Our binder covers a largely helical patch of the Enquatrovirus protein Gp29, where tryptophan, leucine and isoleucine side chains lie among polar and charged neighbours. The binder is a nanobody of 123 residues, and it meets this surface with all three CDR loops and part of its framework.

Here is the target: MTRIPFLKPRKRTPKLYQKTTEDGLALNQKAIKAVSILVQGKQDAVALRLVVEQILVALTLAQVAKQEGKQETCKTALGALYWLYKDLADNFEMSMDKWQGISCVLALREGQELLSTLPKAEFKLAYTGAHKIVLGSSKDIFNHLKLFKAFYD

And here is the starting nanobody: QVQLVESGGGMVQPGGSLRLSCAASGFSLSEYVTHWVRRAPGKGPEWVSTISSSGDLKYYADSVKGRFTISRDNAKNTLYLQMNSLKPEDTALYYCAKFQVYSRSSRFYFGYWGQGTQVTVSS

Predicted structure:
Amino acid sequence: MTRIPFLKPRKRTPKLYQKTTEDGLALNQKAIKAVSILVQGKQDAVALRLVVEQILVALTLAQVAKQEGKQETCKTALGALYWLYKDLADNFEMSMDKWQGISCVLALREGQELLSTLPKAEFKLAYTGAHKIVLGSSKDIFNHLKLFKAFYD
Amino acid sequence: QVQLVESGGGMVQPGGSLRLSCAASGFSLSEYVTHWVRRAPGKGPEWVSTISSSGDLKYYADSVKGRFTISRDNAKNTLYLQMNSLKPEDTALYYCAKFQVYSRSSRFYFGYWGQGTQVTVSS
Repeated sequence: MTRIPFLKPRKRTPKLYQKTTEDGLALNQKAIKAVSILVQGKQDAVALRLVVEQILVALTLAQVAKQEGKQETCKTALGALYWLYKDLADNFEMSMDKWQGISCVLALREGQELLSTLPKAEFKLAYTGAHKIVLGSSKDIFNHLKLFKAFYD
Repeated sequence: QVQLVESGGGMVQPGGSLRLSCAASGFSLSEYVTHWVRRAPGKGPEWVSTISSSGDLKYYADSVKGRFTISRDNAKNTLYLQMNSLKPEDTALYYCAKFQVYSRSSRFYFGYWGQGTQVTVSS
């Protein structure tokens, strides 16, 4: 399975340099609420990008912490999101099912736990890398999520 | 080596109760998300319940919600499923599982399975 690249900090990006661990927890909690909206069937691309972003943050933190169980939880959620983006690409609609939602919440909770144990620099770098990925087009996000596609039936 | 051993299955009448156990070795349940899965005769795997690594988040399939309770004893490294108000449709081979890879075709693919414990609910 492929590790998410750890990107270097951006120079003088004031909004990114203002992100604290408290900001990270707030974004994470926002992503959990966004999962609920998506499971209800709302076609909210902003909510979807926030969920992807915050799970990528969680995965990066789990990799830095060398927490294999947390990494697998995050990768499982990203694999589920790959299939959601494939439906979006194929059908121009998305529908997050209950399992996809549970997988995402479990991954986001791992991120919450990790934020209390890792340095602020690690969060800022993880956030910067994840945010850049989700600022791409839906096709760019889809191509990135291919790294987490389940290969077995 | 990673092992999952289920026990506590049996035959009960409708409305009865059973408590399943899953003894884990080779890894700590507190580090992983873990699941109960069942396979009814002639059917593929069906997700039943999930507990988070911290133990504070618990999820259930709609078909069992309110009747089944997942729990964990970290000191014994054992996962439990308390099953109340059992129905004939709960008849299945029950497995605990660690790790899951989402597959479009089956929705649930579990990387490690025990041998399962049989639950049979009939008059």

Residues are numbered sequentially along each chain, not by an antibody scheme. Every structure and every change in binding here is computed, with nothing measured at the bench.

We begin with Leu57→Tyr in CDR2, plus Arg107→Asn and Tyr109→Asn in CDR3. Leu57 rests against the target's Arg109, Arg107 has no lasting contact, and Tyr109 grazes the target's Asp153. The variant is predicted to bind far more weakly, so we keep the starting design. Tyr57 adds a hydrogen bond to target Gln112, but Asn109 makes no stable contact, and the framework's Asp62 loses its salt bridge to target Lys98. Those losses may outweigh the new bond.

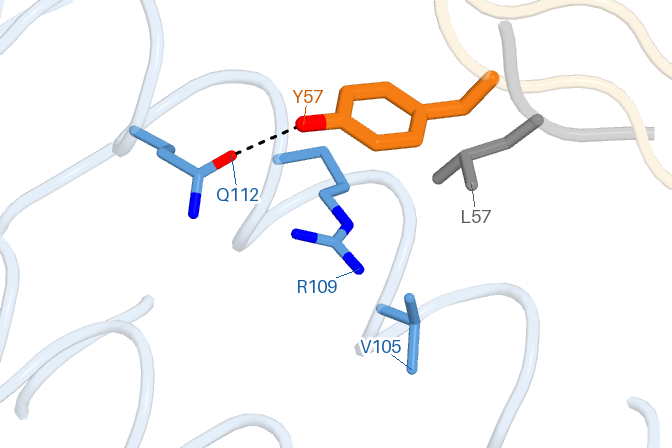
Leu57→Tyr is shown with the old side chain gray, the new one orange, and target Val105, Arg109 and Gln112 blue. The close-ups each come from a single predicted structure, whose polar contacts are dashed; the text counts only contacts that most of the models share.

The next round combines Glu31→Asp in CDR1 with Gln100→Leu and Arg104→Gly in CDR3. Glu31 brushes target Gly69 and Lys70, Gln100 skims target Thr76, and Arg104 lies against target Trp83 while forming a salt bridge with Asp87. Together the changes are predicted to be helpful, and we carry all three forward. Leu100 now meets target Trp99, and the binder's Tyr102 gains a hydrogen bond to target Asp97. Perhaps a more flexible loop settles well enough to repay the lost salt bridge, though no single change can claim the credit.

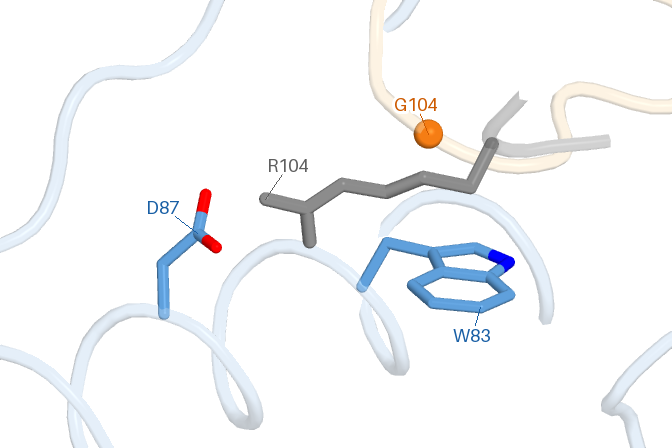
Arg104→Gly appears beside target Trp83 and Asp87.

Now we try Thr50→Asn and Leu57→Gly in CDR2, with Leu100→Phe. Thr50 just reaches target Leu106, Leu57 covers target Leu106 and Arg109, and Leu100 sits on target Trp99. This set is predicted to be very harmful and is dropped. The nanobody can no longer be placed reliably, so we have no new contacts to read. Stripping nonpolar cover from the target's Leu106 is one plausible cause.

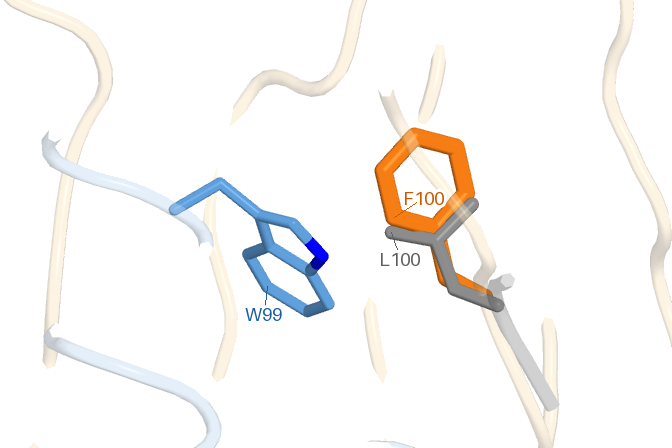
Leu100→Phe is laid onto the earlier design's pose, next to target Trp99.

Then comes Ser103→Gly alone, at a CDR3 position that lightly touches target Trp83. The nanobody is predicted to bind more tightly, making this the best design so far. Glycine touches the tryptophan just as lightly, so that contact doesn't explain the gain. It may let the loop adopt a backbone shape that is awkward for serine.

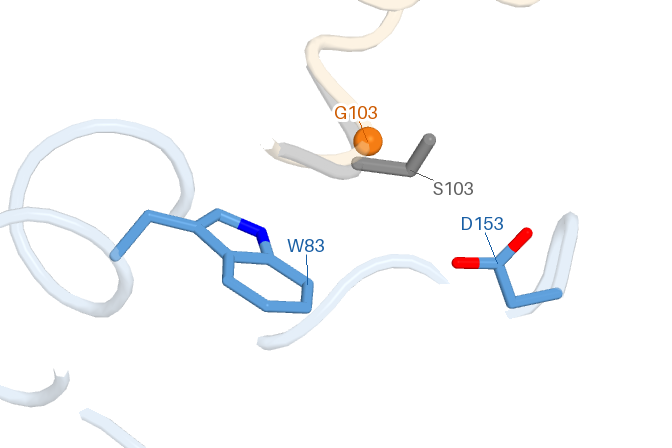
Ser103→Gly is drawn with target Trp83 and Asp153.

On that design we make Asp56→Asn in CDR2, and Ser106→Thr and Tyr109→Arg in CDR3. Asp56 forms a salt bridge with target Arg109, Ser106 has no regular partner, and Tyr109 lies against target Tyr152 and Asp153, hydrogen bonding to the latter. The combination is predicted to be strongly deleterious, and we leave it behind. The new arginine pairs with target Asp153 but gives up Tyr152. Asn56 loses its salt bridge, and the binder's Val101 leaves target Ala150. Poorer packing near the target's C-terminus may contribute, but we cannot separate these effects.

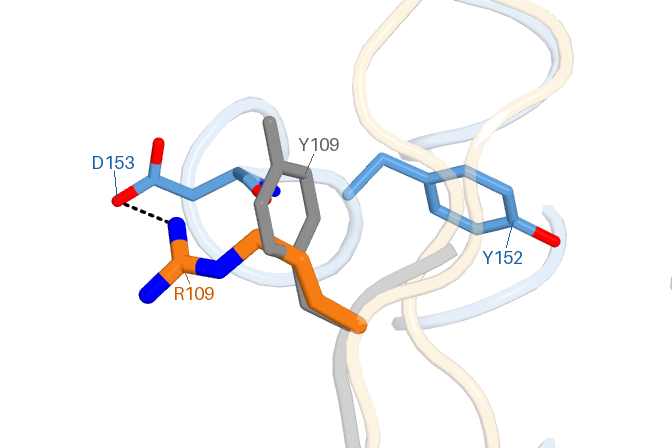
Tyr109→Arg is seen with target Tyr152 and Asp153.

What about Leu100→Val, which shortens the side chain resting on target Trp99? It is predicted to be neutral, and leucine stays. Valine reaches the same ring, which suggests that the exact length of this side chain matters little.

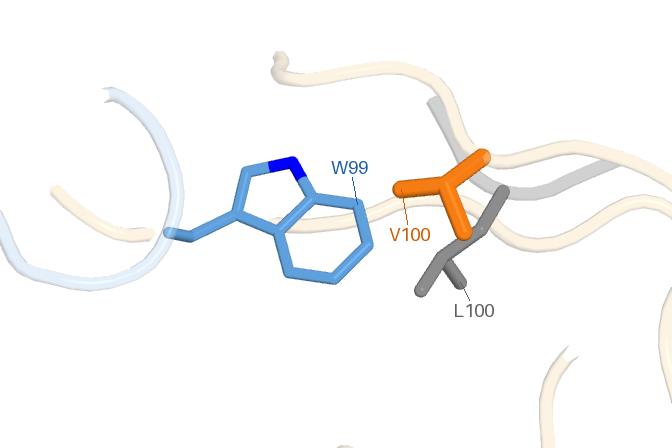
Leu100→Val sits beside target Trp99.

Next are Asp31→Thr and Val33→Ala in CDR1, with Gly104→Met. Asp31 grazes target Gly69 and Lys70, Val33 nestles against target Thr73 and Leu106, and Gly104 brushes target Trp83. Much weaker binding is predicted, so none is kept. No trustworthy pose emerges. Trimming Val33 could leave a gap in the nonpolar packing, although the other two changes remain suspects.

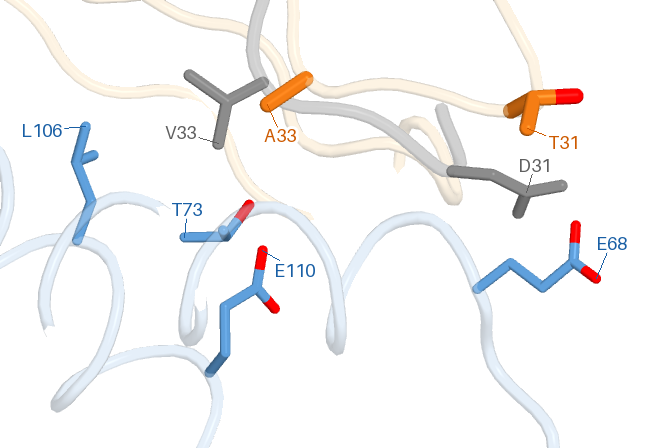
Val33→Ala and Asp31→Thr are shown with target Glu68, Thr73, Leu106 and Glu110.

Another round brings Asp31→Pro, Tyr32→Ser and Tyr102→Gly. Asp31 has only its glancing contacts, while Tyr32 leans on target Gly69 and Glu72. Tyr102 sits among target Ala80, Trp83, Asp97, Trp99 and Gln100, with its hydrogen bond to Asp97. These changes are predicted to be severely harmful and are discarded. Again the binder's placement is uncertain. Removing two well-packed aromatic rings is a likely reason, and proline may also strain CDR1.

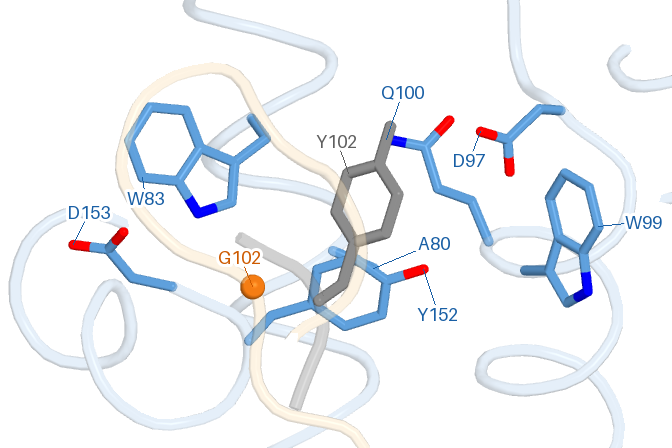
Tyr102→Gly is drawn among target residues including Ala80, Trp83, Asp97, Trp99 and Gln100.

Now take three CDR3 neighbours: Tyr102→Val, Gly103→Met and Gly104→His. The tyrosine has the partners we just saw, and both glycines skim target Trp83. This variant is predicted to bind more weakly, so the best design so far stands. Met103 makes a backbone hydrogen bond to target Trp83 and reaches Tyr152 and Asp153, while His104 lies on target Trp83 and hydrogen bonds to Asp87. But Val102 keeps only target Trp99. The added contacts apparently fail to replace what tyrosine supplies.

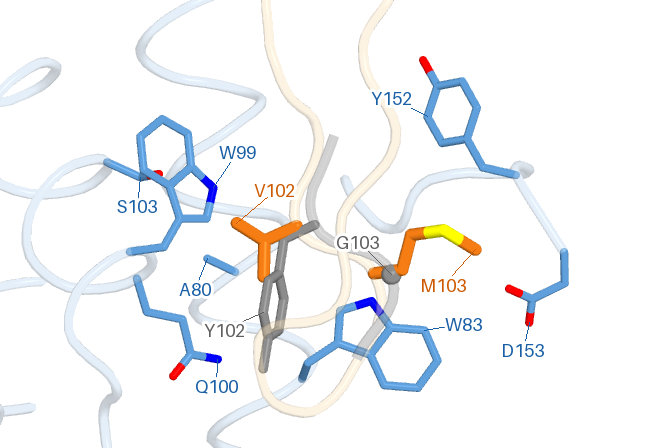
Tyr102→Val and Gly103→Met appear with target residues including Trp83, Trp99, Tyr152 and Asp153.

We turn to the two ends of CDR3, with Phe99→Gly and Gly111→Lys. Phe99 presses against target Glu72, and Gly111 just reaches target Tyr152. The pair is predicted to be beneficial, and both are carried forward. Gly99 makes a backbone hydrogen bond to target Glu72, which also gains a salt bridge from the binder's Lys98. Leu100 settles against target Thr76 with another backbone hydrogen bond, while Tyr102 gives up its packing on target Trp83. Lys111 hardly touches the target. Removing the ring may give the glutamate access to polar partners that suit it better, but neither change is tested alone.

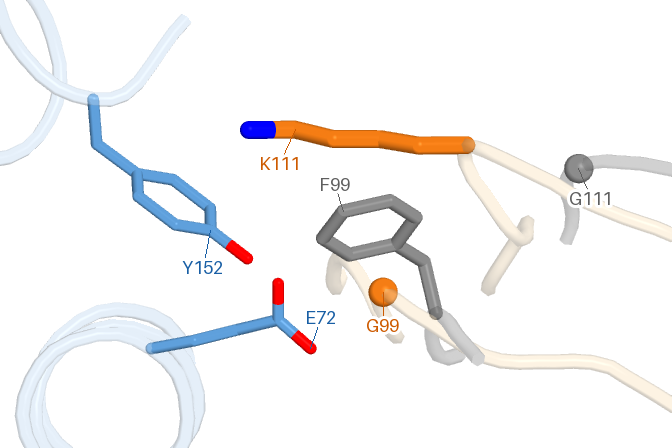
Phe99→Gly and Gly111→Lys are shown with target Glu72 and Tyr152.

From there we try Asp56→Lys, Tyr102→Leu and Phe108→Ile. Asp56 pairs with target Arg109, and Phe108, in CDR3, has no lasting contact. Tyr102 now fits against target Thr76, Ala80, Gln100 and Ser103. It hydrogen bonds to that serine, to the backbone of target Trp99 and Gln100, and through its own backbone to target Trp83. The set is predicted to be harmful and is not kept. Leu102 retains much of the packing, Ile108 finds target Trp99, and Ser106 bonds to target Asp97. However, the tyrosine's hydrogen bonds vanish, as do the salt bridge at 56 and Gly99's bond. Nonpolar bulk alone seems insufficient at 102.

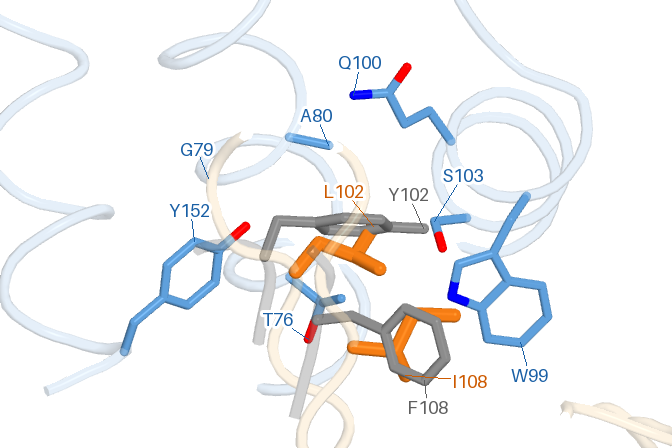
Tyr102→Leu and Phe108→Ile are drawn with target residues including Thr76, Ala80, Trp99, Gln100 and Ser103.

Back in CDR1, Asp31→Gln replaces a residue that brushes target Gly69 and Lys70. Predicted binding is essentially unchanged, and we keep aspartate. Glutamine makes the same faint contacts, so the negative charge probably contributes little here.

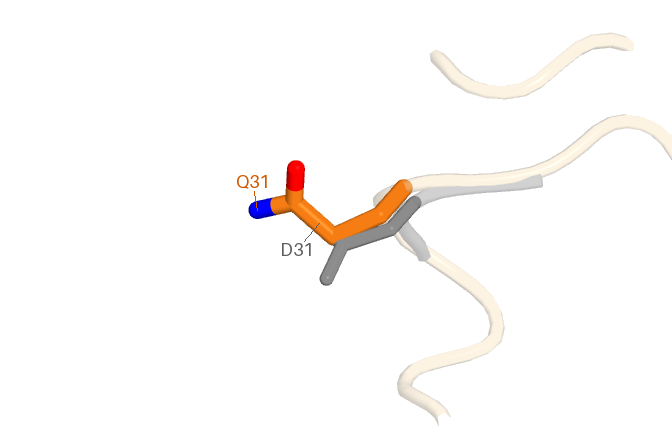
Asp31→Gln is shown with no target residue near enough to draw.

Next we pair Tyr32→Lys with Lys111→Val. Tyr32 lies across target Glu68, Gly69 and Glu72, and Lys111 grazes target Tyr152. The result is predicted to bind far more weakly, and we set it aside. Val111 sits more closely against that target tyrosine, but Lys32 only skims Gly69, and the binder's Gly99 and Tyr102 lose hydrogen bonds to target Glu72 and Gln100. Although the nearby glutamates might seem to invite lysine, a flat ring probably fits better over the helix surface that glycine leaves open.

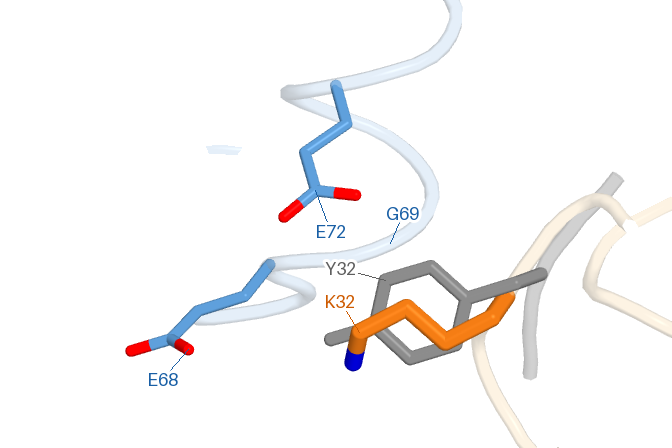
Tyr32→Lys appears beside target Glu68, Gly69 and Glu72.

Now consider Gly104→His and Tyr109→Phe. Gly104 lightly touches target Trp83 and Gln100, and Tyr109 has no stable contact in this design. The pair is predicted to be harmless, without a gain, and isn't adopted. His104 rests on target Trp83 and Phe109 on target Tyr152, so extra packing at these spots apparently adds little.

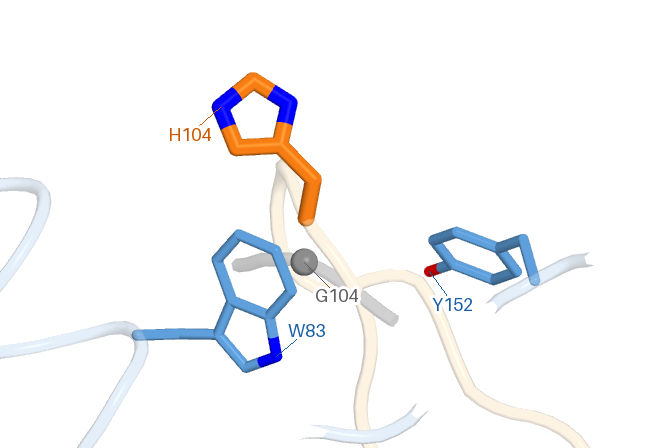
Gly104→His is seen with target Trp83 and Tyr152.

The following round joins Tyr102→Gly to Phe110→Leu. Tyr102 holds its hydrogen bonds to target Trp83, Trp99, Gln100 and Ser103, while Phe110, also in CDR3, has no regular target partner. This is predicted to be highly deleterious, and both are dropped. Gly102 merely brushes target Trp99 and Tyr152, the nanobody shifts, and the backbone hydrogen bonds from Gly99 and Leu100 disappear. Tyr102 probably anchors this stretch of the loop, though it is never changed alone.

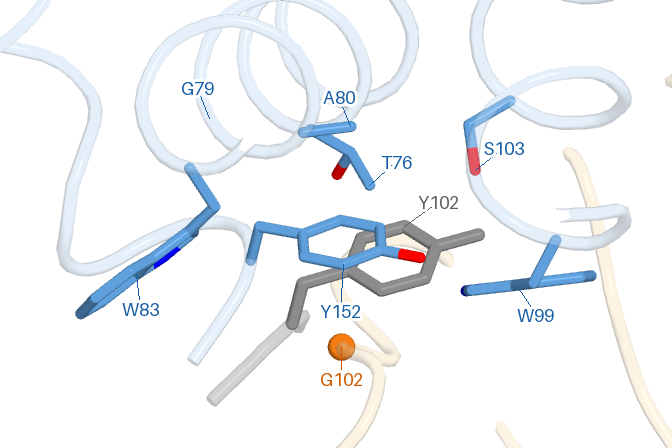
Tyr102→Gly is shown among target residues including Thr76, Ala80, Trp83, Trp99 and Ser103.

Then we make His35→Leu, at a CDR1 position with no sustained target contact. Binding is predicted to be much weaker, so histidine stays. Leucine doesn't engage the target either, yet Leu57 comes off target Leu106, and Gly99 and Tyr102 lose their backbone hydrogen bonds to target Glu72 and Trp83. Here one change is responsible, and a reasonable inference is that His35 supports the binding loops from within the nanobody.

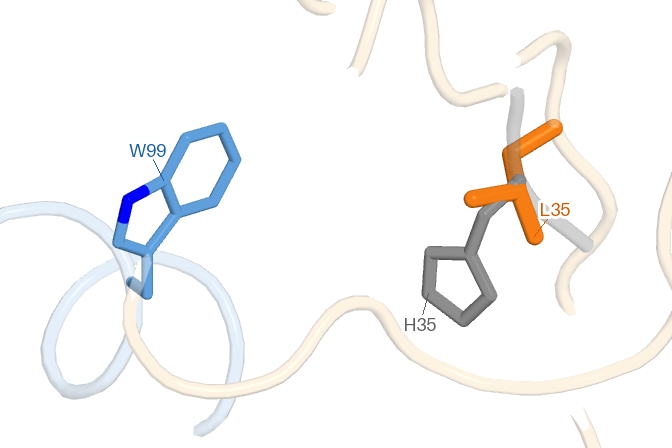
His35→Leu is drawn with target Trp99.

We move on to Asp56→Gln and Val101→Leu. Asp56 has its salt bridge to target Arg109, and Val101, in CDR3, leans on target Tyr152. The changes are predicted to be neutral, leaving the best design so far in place. Gln56 has no lasting contact, and Leu101 switches to target Ala150. The salt bridge therefore looks dispensable, unless the leucine compensates for it.

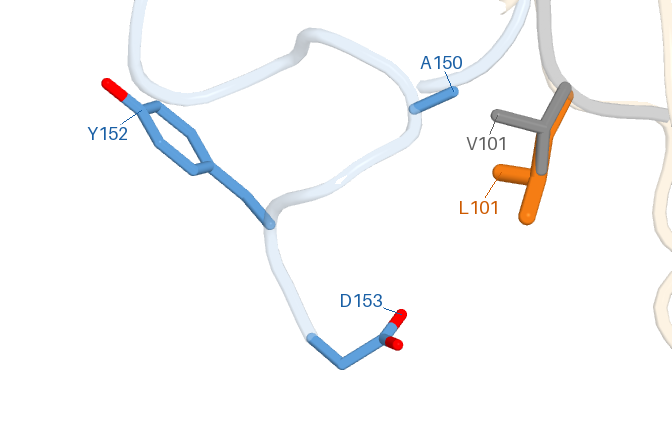
Val101→Leu appears with target Ala150, Tyr152 and Asp153.

Within CDR3 we also try Leu100→Gln and Ser105→Arg. Leu100 lies against target Thr76 and bonds to it through the backbone, and Ser105 hydrogen bonds to target Asp87. This variant is predicted to bind about as tightly and is not taken up. Gln100 preserves both contacts, which fits a position working largely through its backbone. Arg105 forms a salt bridge with target Asp87 and bonds to the backbone of Ser95, while the binder's Ser106 bonds to target Asp97. The cost of ordering these polar groups and shedding their water may cancel the gain.

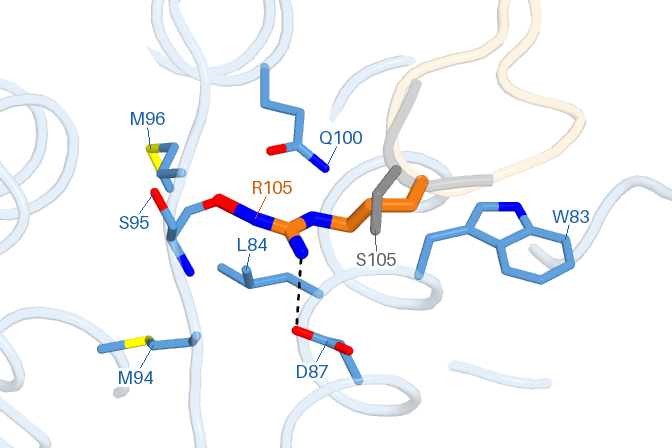
Ser105→Arg is shown with target residues including Trp83, Asp87 and Ser95.

The best design overall is thus the one from round ten, carrying Glu31→Asp, Phe99→Gly, Gln100→Leu, Ser103→Gly, Arg104→Gly and Gly111→Lys. It is predicted to bind far more tightly than the start, and its interface is modelled with confidence.

Here is its sequence: QVQLVESGGGMVQPGGSLRLSCAASGFSLSDYVTHWVRRAPGKGPEWVSTISSSGDLKYYADSVKGRFTISRDNAKNTLYLQMNSLKPEDTALYYCAKGLVYGGSSRFYFKYWGQGTQVTVSS

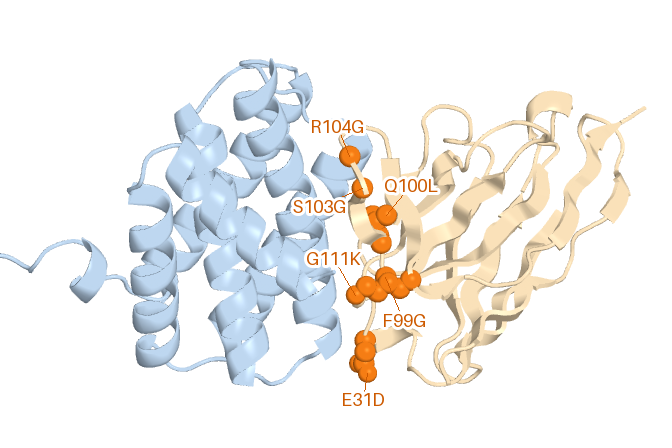
The whole final complex has the target in pale blue, the binder in pale orange, and side chains that differ from the start as orange spheres.

So what does Gp29 want from a binder? The predictions favor tyrosine at binder position 102, where it both packs and hydrogen bonds, and an aromatic ring at 32, over target Gly69. They favor keeping His35 behind the interface and the nonpolar Val33 and Leu57 around target Leu106. Of these, only His35 is tested in isolation.

In CDR3 they favor glycine at 103, and probably at 99, where the backbone can then reach target Glu72. There is more freedom at 31, 100 and 104, and apparently at 56 and 105. What they disfavor is shrinking the well-packed side chains or trading the tyrosine's hydrogen bonds for nonpolar bulk, and an extra salt bridge at the edge is no assurance of tighter predicted binding.